Designing a nanobody against an HTH rpiR-type domain

The target is an HTH rpiR-type domain-containing protein from Bacillales.

Target sequence: MTLNEQIKAKYIRLSKGQKIVAQYIIKQPKKITTESIARISEEIGVSESTIVRFCYAIDVNGFAALQERLRQDLKNPQVQQVESVLW

Starting nanobody, numbered sequentially rather than by an antibody scheme: QVQLQESGGGLVQAGGSLRLSCTASGRTYSIDATGWFRQAPGKDREFVAAISSSGRKTDNAGSVKGRFTISRDNAKNTVYLQMNSLKPEDTAVYYCAAQPVFLGLAAEFYDYWGQGTQVTVSS

Folding the sequences together gives this model.
Amino acid sequence: MTLNEQIKAKYIRLSKGQKIVAQYIIKQPKKITTESIARISEEIGVSESTIVRFCYAIDVNGFAALQERLRQDLKNPQVQQVESVLW
Amino acid sequence: QVQLQESGGGLVQAGGSLRLSCTASGRTYSIDATGWFRQAPGKDREFVAAISSSGRKTDNAGSVKGRFTISRDNAKNTVYLQMNSLKPEDTAVYYCAAQPVFLGLAAEFYDYWGQGTQVTVSS
Repeated sequence: MTLNEQIKAKYIRLSKGQKIVAQYIIKQPKKITTESIARISEEIGVSESTIVRFCYAIDVNGFAALQERLRQDLKNPQVQQVESVLW
Repeated sequence: QVQLQESGGGLVQAGGSLRLSCTASGRTYSIDATGWFRQAPGKDREFVAAISSSGRKTDNAGSVKGRFTISRDNAKNTVYLQMNSLKPEDTAVYYCAAQPVFLGLAAEFYDYWGQGTQVTVSS
């Protein structure tokens, strides 16, 4: 199961701040893998604690684990970072 | 994070046409799908149409199929609803809504909503 699939499965129950984190990760996955939690917090306007709580809300054990999961997904040629077209 | 503004509503005679516009501002890169809903007085809000961020996928409610066309111009961050062959039963407040993460077409999946624009179709 990709990280994006994990995020979508939990999305509706996320807090407003956690939804902002989710949206950023789905649309800017490469930036997440390269930037610090402090830089991301500053850029999207949510606290670092919100980012950490988001990780646990989607069953990921912290921000470093999130980054590593995303790096692995980006290496897989079958993982698509394109718009959802499922209707 | 995303603001939506509808325009183009008004009064029109039955059989006429209107084009509604929905312009997005803010973090518009986050939008997966944009849709139109409508609510007539005393009725539940109902789905009208939706379009994907690329414009490749659209869906229309059965009641408007063949009469309404949804489209988009991504350079302007704008989604359009072309409404043709209008009927008095199309009278409603029309709302633009956006889903940053596509989960389906139901209203509860849309995080961002415009203020609405009134469409009135006289007989």

All structures and binding changes here are computed predictions for each variant, not measurements.

1. What does S52K/L103D do to the starting design? Result: Predicted affinity falls sharply, and the starting design remains the incumbent. In that design, Ser52 in CDR2 rests against target Trp87, and Leu103 in CDR3 against target Lys8 and Tyr11. The variant cannot be placed reliably, so its contacts are unknown. Charges may suit these packing sites poorly, but neither mutation can be blamed alone.

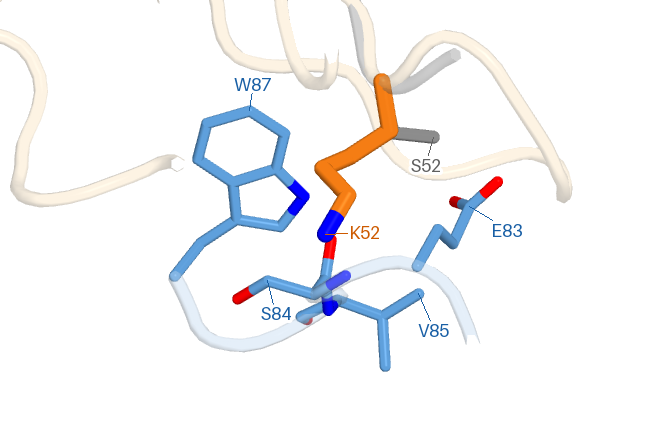
S52K is overlaid on the earlier pose, with the old side chain gray, the new one orange, and target Glu83, Ser84, Val85 and Trp87 blue. Here and below, any dashes link polar atoms that lie close in one sampled model; some don't hold up in repeat predictions, and the text doesn't count them.

2. How does S53N fare in CDR2? Result: It is predicted to strengthen binding greatly and becomes the incumbent. Asn53, like the serine, only grazes target Glu83, so its own contacts do not explain the gain. Elsewhere, the backbones of binder Ser30 and Pro100 gain hydrogen bonds to target Lys27, and binder Val101 reaches target Gln23, although binder Ala50 leaves target Trp87. The effect may be indirect, through loop positioning.

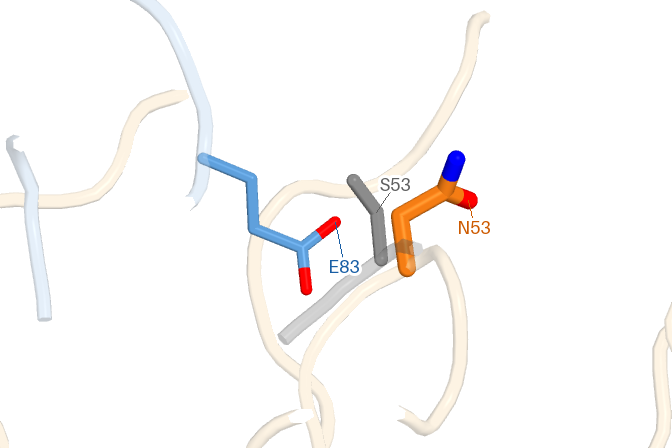
S53N is shown beside target Glu83.

3. What follows from S54Y, one position along? Result: Predicted affinity falls, so Ser54 stays. The serine hydrogen-bonds to target Glu83 through both backbone and side chain, whereas tyrosine finds no stable partner. Binder Ser52 also loses its bond to that glutamate, and binder Tyr29 and Ser30 lose contacts with target Lys27. The ring probably cannot place its hydroxyl where the short serine does.

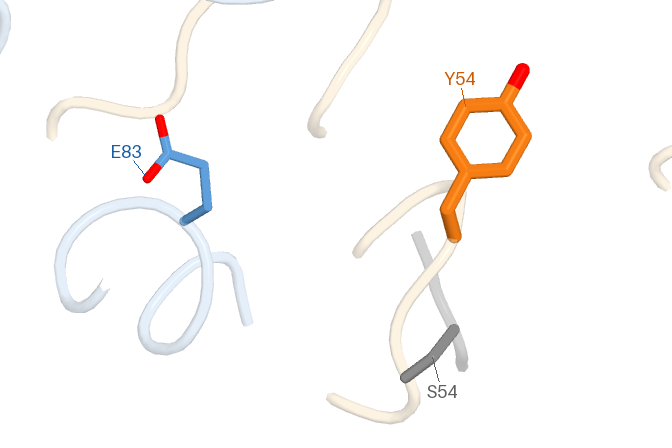
S54Y is shown with target Glu83.

4. What happens with F102D in CDR3? Result: The predicted loss is large, and Phe102 is kept. Its ring lies against target Leu86 and Trp87. Aspartate instead touches target Ser84 and Leu86 and hydrogen-bonds to the backbone of Val85 and Leu86, while binder Ser30 and Pro100 lose their bonds to target Lys27. The new polar contacts apparently cannot replace aromatic packing against the tryptophan.

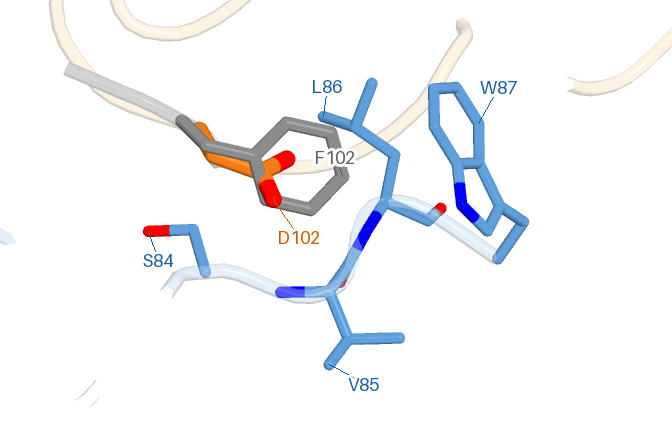
F102D appears with target Ser84, Val85, Leu86 and Trp87.

5. How does S30M/V101L compare with the incumbent? Result: It underperforms badly in silico and is dropped. In CDR1, Met30 trades the serine's backbone bond to target Lys27 for packing against target Gln23 and Tyr24. In CDR3, Leu101 keeps target Lys8 and Ile26 but exchanges Gln23 for Tyr11. Binder Pro100 also loses its bond to target Lys27. Looser anchoring at that lysine may matter, though the mutations cannot be separated.

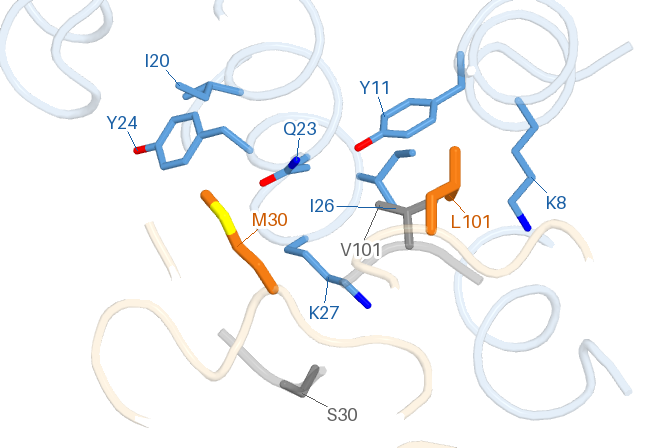
S30M/V101L appears with target Lys8, Tyr11, Gln23, Tyr24, Ile26 and Lys27.

6. What is the effect of F102L? Result: It is predicted to weaken binding greatly, and the incumbent stands. Binder Leu102 still meets target Trp87 but loses Leu86, and binder Tyr29, Ser30 and Pro100 lose contacts with target Lys27. Hydrophobic character alone seems insufficient here without the shape of the phenyl ring.

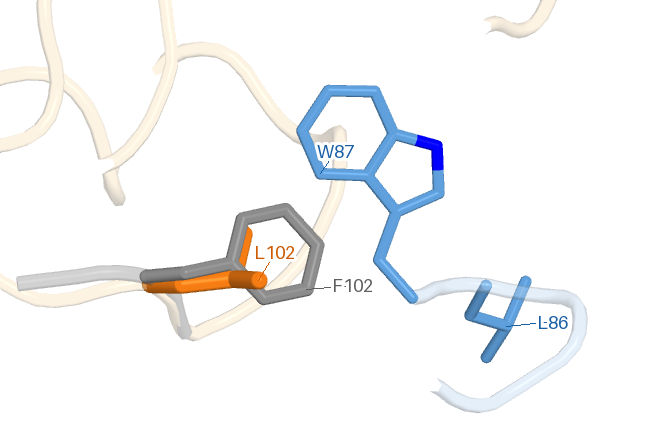
F102L is shown against target Leu86 and Trp87.

7. What does V101T change? Result: It brings a predicted loss and is set aside. Binder Val101 touches Lys8, Gln23 and Ile26 on the target's helices, while Thr101 touches Gln23, Ile26 and Lys27 in a shifted pose. Binder Leu103 and Phe109 gain contacts with target Lys8, but binder Gln1 leaves target Ile20, and binder Tyr29 and Ser30 lose contacts with target Lys27. Threonine is close to valine in size, so its polarity is the likely problem.

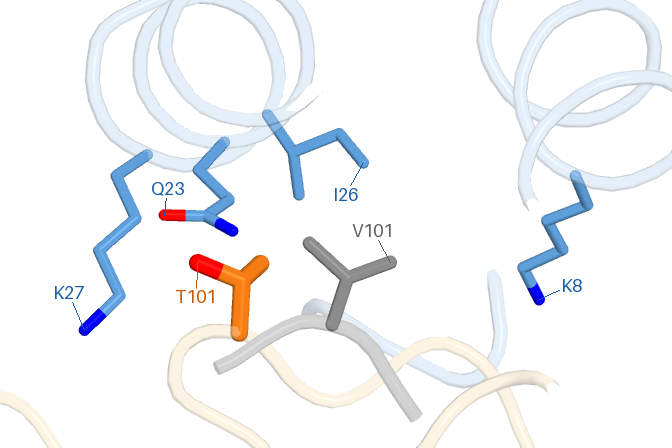
V101T is shown among target Lys8, Gln23, Ile26 and Lys27.

8. How does F102W fare? Result: Predicted affinity falls steeply, so Phe102 remains. The larger ring keeps target Trp87 but loses Leu86. Binder Leu105 also parts from target Trp87, and the backbone bonds from binder Ser30 and Pro100 to target Lys27 disappear. The indole may be too bulky for the loop to sit as before.

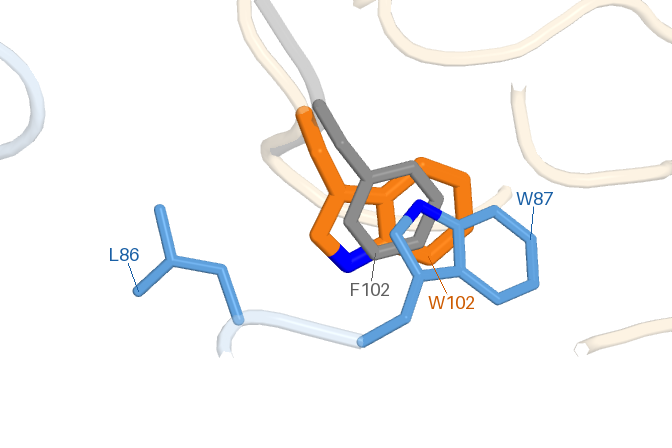
F102W appears beside target Leu86 and Trp87.

9. What comes of L103I in CDR3? Result: The variant outperforms the incumbent in silico and replaces it. Ile103 lies against target Lys8 and Tyr11, just as leucine does. Elsewhere, binder Ser30 adds a hydrogen bond to target Lys27, and binder Ala50 regains target Trp87. Branching closer to the backbone may settle the loop while preserving its nonpolar contact.

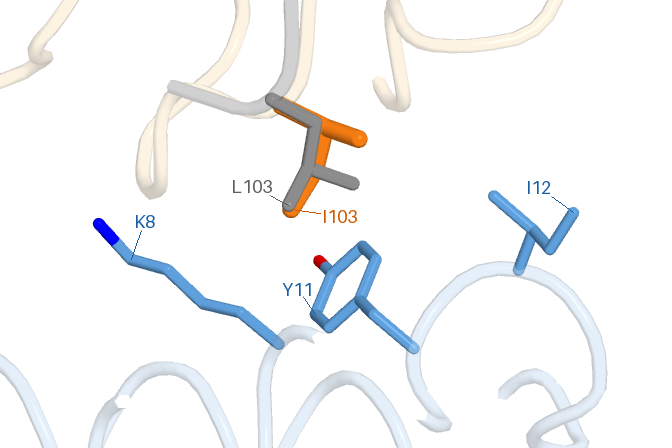
L103I is shown with target Lys8, Tyr11 and Ile12.

10. What does T58F/F102L do? Result: The pair gives a large predicted loss and is discarded. Thr58 in CDR2 only brushes target Trp87, whereas Phe58 meets target Val85. Binder Leu102 also moves to that valine, giving up target Leu86 and Trp87. The pose shifts, bringing binder Phe47 onto target Trp87 and taking binder Gln1 away from target Ile20 and Ile44. F102L is costly alone in trial 6, so it may account for much of this.

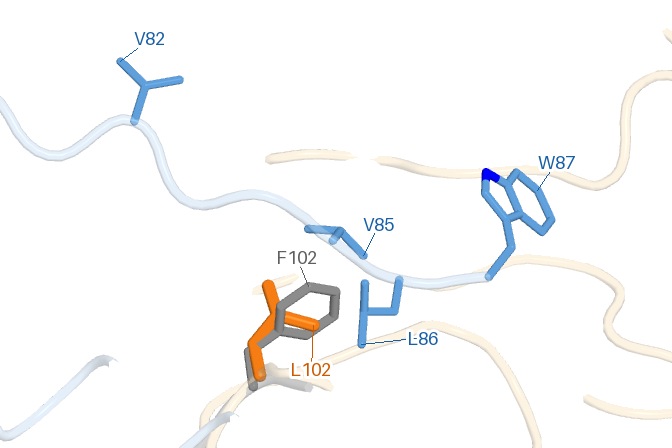
F102L is drawn with target Val82, Val85, Leu86 and Trp87.

11. How does V101I compare? Result: Predicted affinity is essentially unchanged, and the incumbent keeps Val101. Isoleucine retains target Lys8, Gln23 and Ile26 and adds Tyr11 and Ala22, while binder Ser54 gains a backbone bond to target Glu83. The site appears to have room for the extra carbon, but broader contact does not by itself improve the prediction.

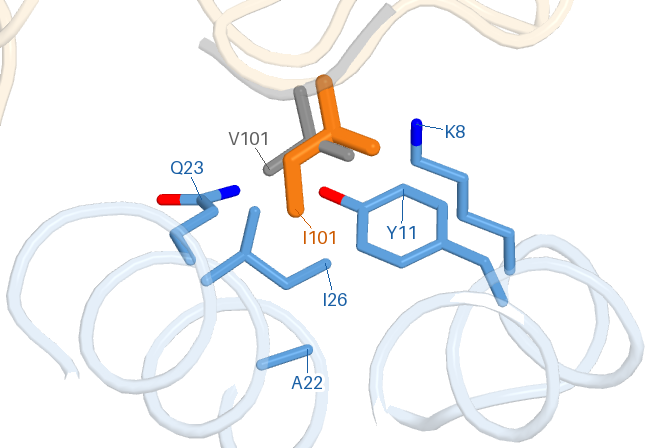
V101I appears among target Lys8, Tyr11, Ala22, Gln23 and Ile26.

12. What happens with A50G/L105K? Result: Binding is predicted to weaken greatly, and neither mutation is kept. Ala50 in CDR2 and Leu105 in CDR3 both touch target Trp87. Glycine scarcely reaches it, while lysine keeps contact but brings a charge. Binder Phe47 and Lys57 gain contacts with that tryptophan, yet binder Tyr29 and Ser30 lose contacts with target Lys27. The missing methyl, the added charge or both could be responsible.

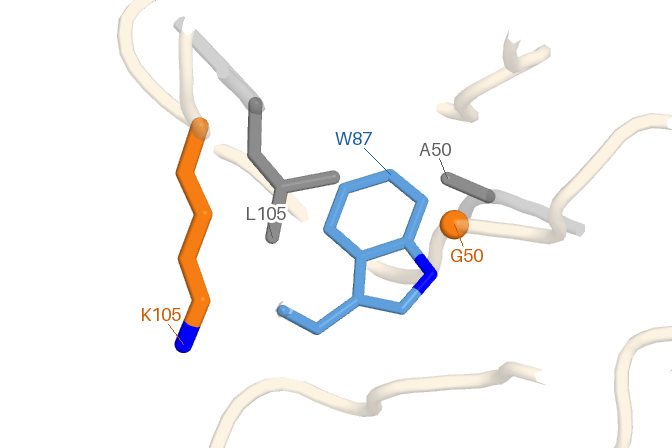
A50G/L105K is shown around target Trp87.

13. What is the effect of L105T? Result: It underperforms by a wide margin in silico, so Leu105 stays. Leucine rests against target Trp87, whereas threonine makes no lasting contact with the target. Nothing else changes at the interface, and that lost contact need not be the whole explanation. A polar side chain may also disturb this part of CDR3.

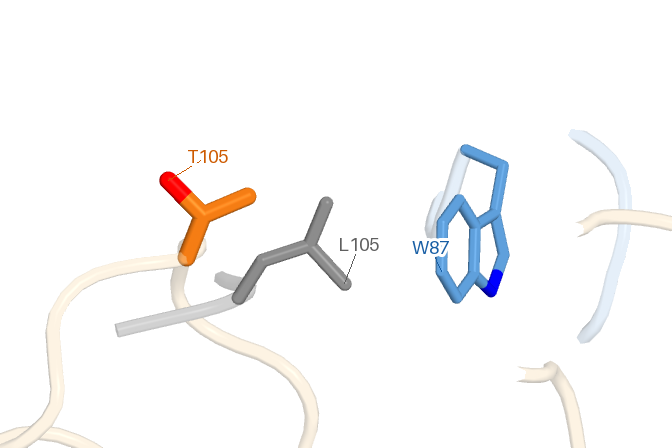
L105T is shown near target Trp87.

14. How does S54V/P100F fare? Result: Predicted affinity drops sharply, and the incumbent holds. Binder Val54 has no hydroxyl to bond with target Glu83, and binder Ser52 loses its bond there too. In CDR3, Phe100 preserves proline's contacts with target Gln23 and Lys27, and in CDR1, Tyr29 gains packing. The damage at the glutamate echoes trial 3, although removing the rigid proline may also contribute.

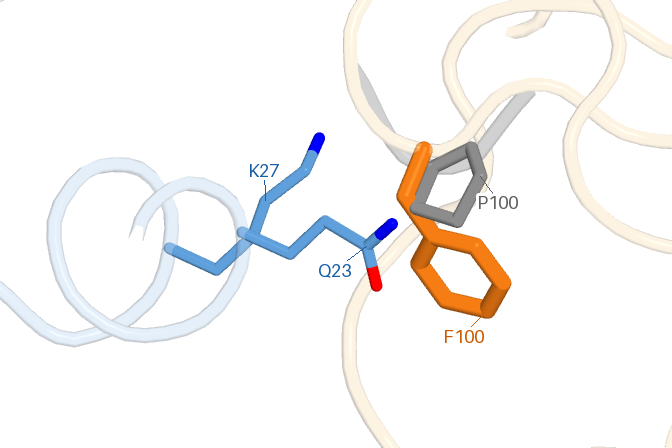
P100F appears with target Gln23 and Lys27.

15. What follows from D32W/S54N? Result: A large predicted loss rules the pair out. Asp32 in CDR1 forms a salt bridge with target Lys27, whereas Trp32 merely skims target Gln23. Binder Asn54 gives up the bond to target Glu83 and only brushes Ser84 and Val85. A salt bridge gained between binder Asp111 and target Lys19 apparently does not compensate. Both mutations remove polar pairings, so their shares are unclear.

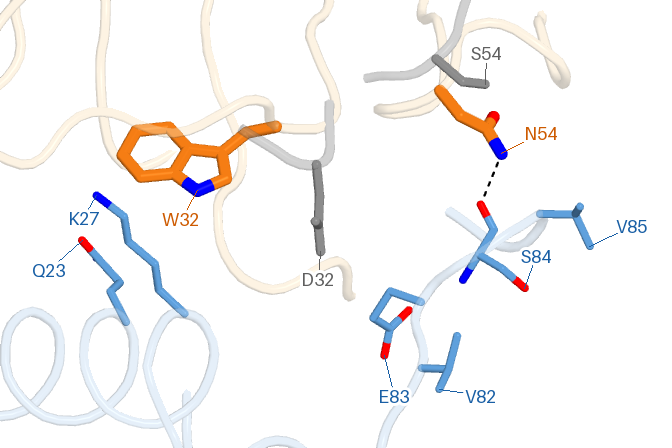
D32W/S54N is drawn with target Gln23, Lys27, Glu83, Ser84 and Val85.

16. What does D111E do in CDR3? Result: It is predicted to weaken binding substantially, and Asp111 is retained. Aspartate both hydrogen-bonds to target Tyr11 and nestles against it, while glutamate keeps only the bond. Binder Gln1 and Ser30 also lose hydrogen bonds to target Ile44 and Lys27, respectively. Since the charge is the same, the extra length probably spoils the fit.

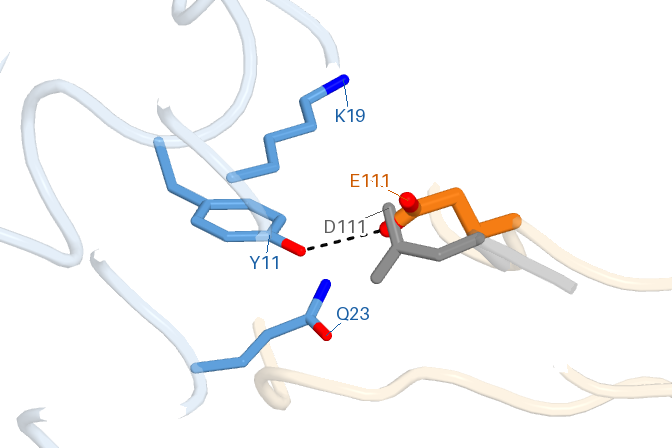
D111E is shown with target Tyr11, Lys19 and Gln23.

17. How does F102W behave with Ile103 beside it? Result: The predicted loss is again large, and the incumbent is unchanged. Binder Phe102 contacts target Leu86 and Trp87, but the variant yields no dependable pose for comparison. The outcome is consistent with the size limit suggested by trial 8.

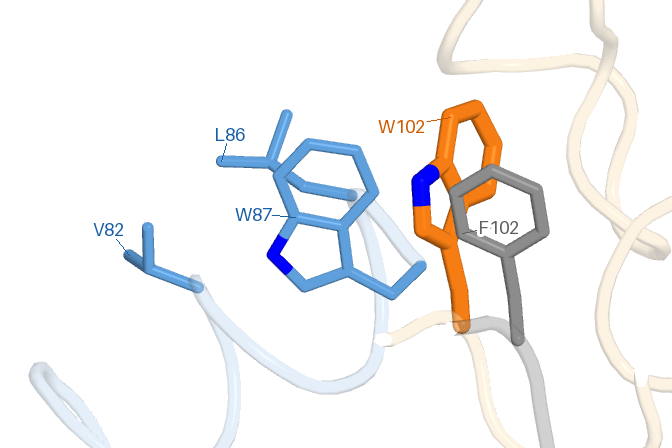
F102W is drawn with target Val82, Leu86 and Trp87.

18. What comes of V101I/L105V? Result: Predicted affinity rises, and both mutations enter the incumbent. Binder Ile101 keeps target Lys8, Gln23 and Ile26 and adds Tyr11. Binder Val105 loses target Trp87 and has no persistent partner, so that contact is dispensable here. V101I alone is neutral, which points to L105V or the combination, though the contacts do not explain the gain. The contrast with L105T suggests that staying nonpolar matters at position 105.

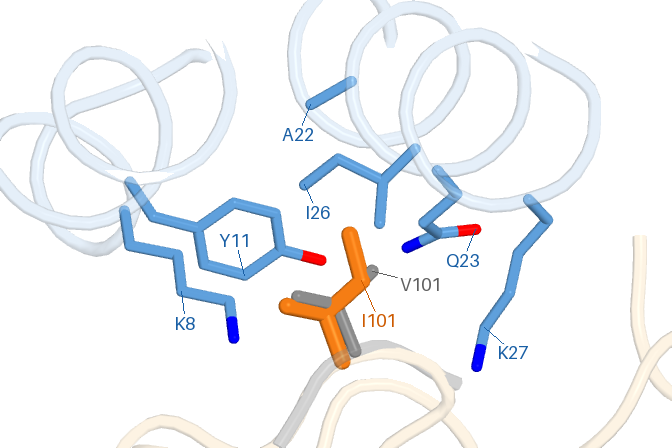
V101I is shown among target Lys8, Tyr11, Ala22, Gln23, Ile26 and Lys27.

19. How does I101V/D111E compare? Result: It underperforms heavily in silico and is rejected. Binder Val101 touches the same target residues as isoleucine, while binder Glu111 keeps its hydrogen bond to target Tyr11 but loses the packing. Binder Gln1 loses target Ile20 and Ile44, and binder Arg27 no longer rests on the latter. Given trials 11 and 16, D111E is the likelier cause.

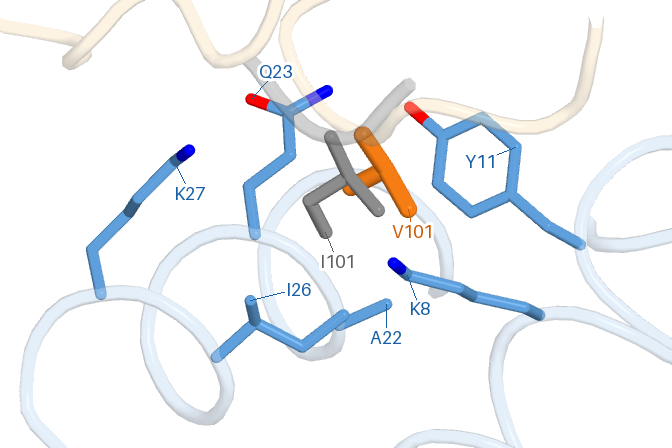
I101V appears among target Lys8, Tyr11, Ala22, Gln23, Ile26 and Lys27.

The best design overall comes from trial 18 and carries S53N/V101I/L103I/L105V. It far outperforms the start in silico, and its interface is modelled with confidence.

Final sequence: QVQLQESGGGLVQAGGSLRLSCTASGRTYSIDATGWFRQAPGKDREFVAAISNSGRKTDNAGSVKGRFTISRDNAKNTVYLQMNSLKPEDTAVYYCAAQPIFIGVAAEFYDYWGQGTQVTVSS

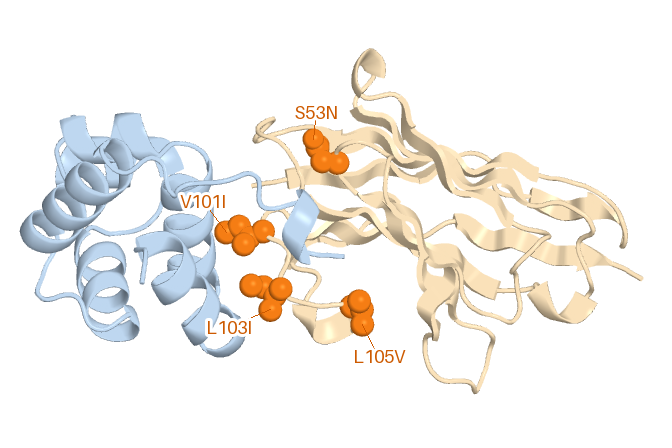
The final complex shows the target in pale blue and the binder in pale orange, with side chains that differ from the start as orange spheres.

The predictions favor a binder that holds both the target's helices and its C-terminal end. On the helices, they favor nonpolar, beta-branched side chains at binder positions 101 and 103. Both isoleucines meet target Lys8 and Tyr11, and Ile101 also covers target Gln23 and Ile26. The short binder Asp111 suits target Tyr11, and binder Tyr112 bonds to target Gln23. Target Lys27 is held by a salt bridge from binder Asp32 and hydrogen bonds from binder Ser30 and Pro100.

At the C-terminal end, the predictions favor binder Phe102 against target Leu86 and Trp87, with binder Ala33, Ala50 and Lys57 also around the tryptophan. The small hydroxyl side chains of binder Ser52 and Ser54 suit target Glu83. Asparagine at binder position 53 and a nonpolar residue at 105 are also favored, apparently for indirect reasons.

The predictions argue against aspartate, leucine or tryptophan at binder position 102, threonine at 101 or 105, tyrosine at 54 and glutamate at 111. Charges at 52, 103 or 105 and replacements of Ser30, Asp32, Ala50, Thr58 or Pro100 also look unfavorable, though that evidence comes only from paired mutations.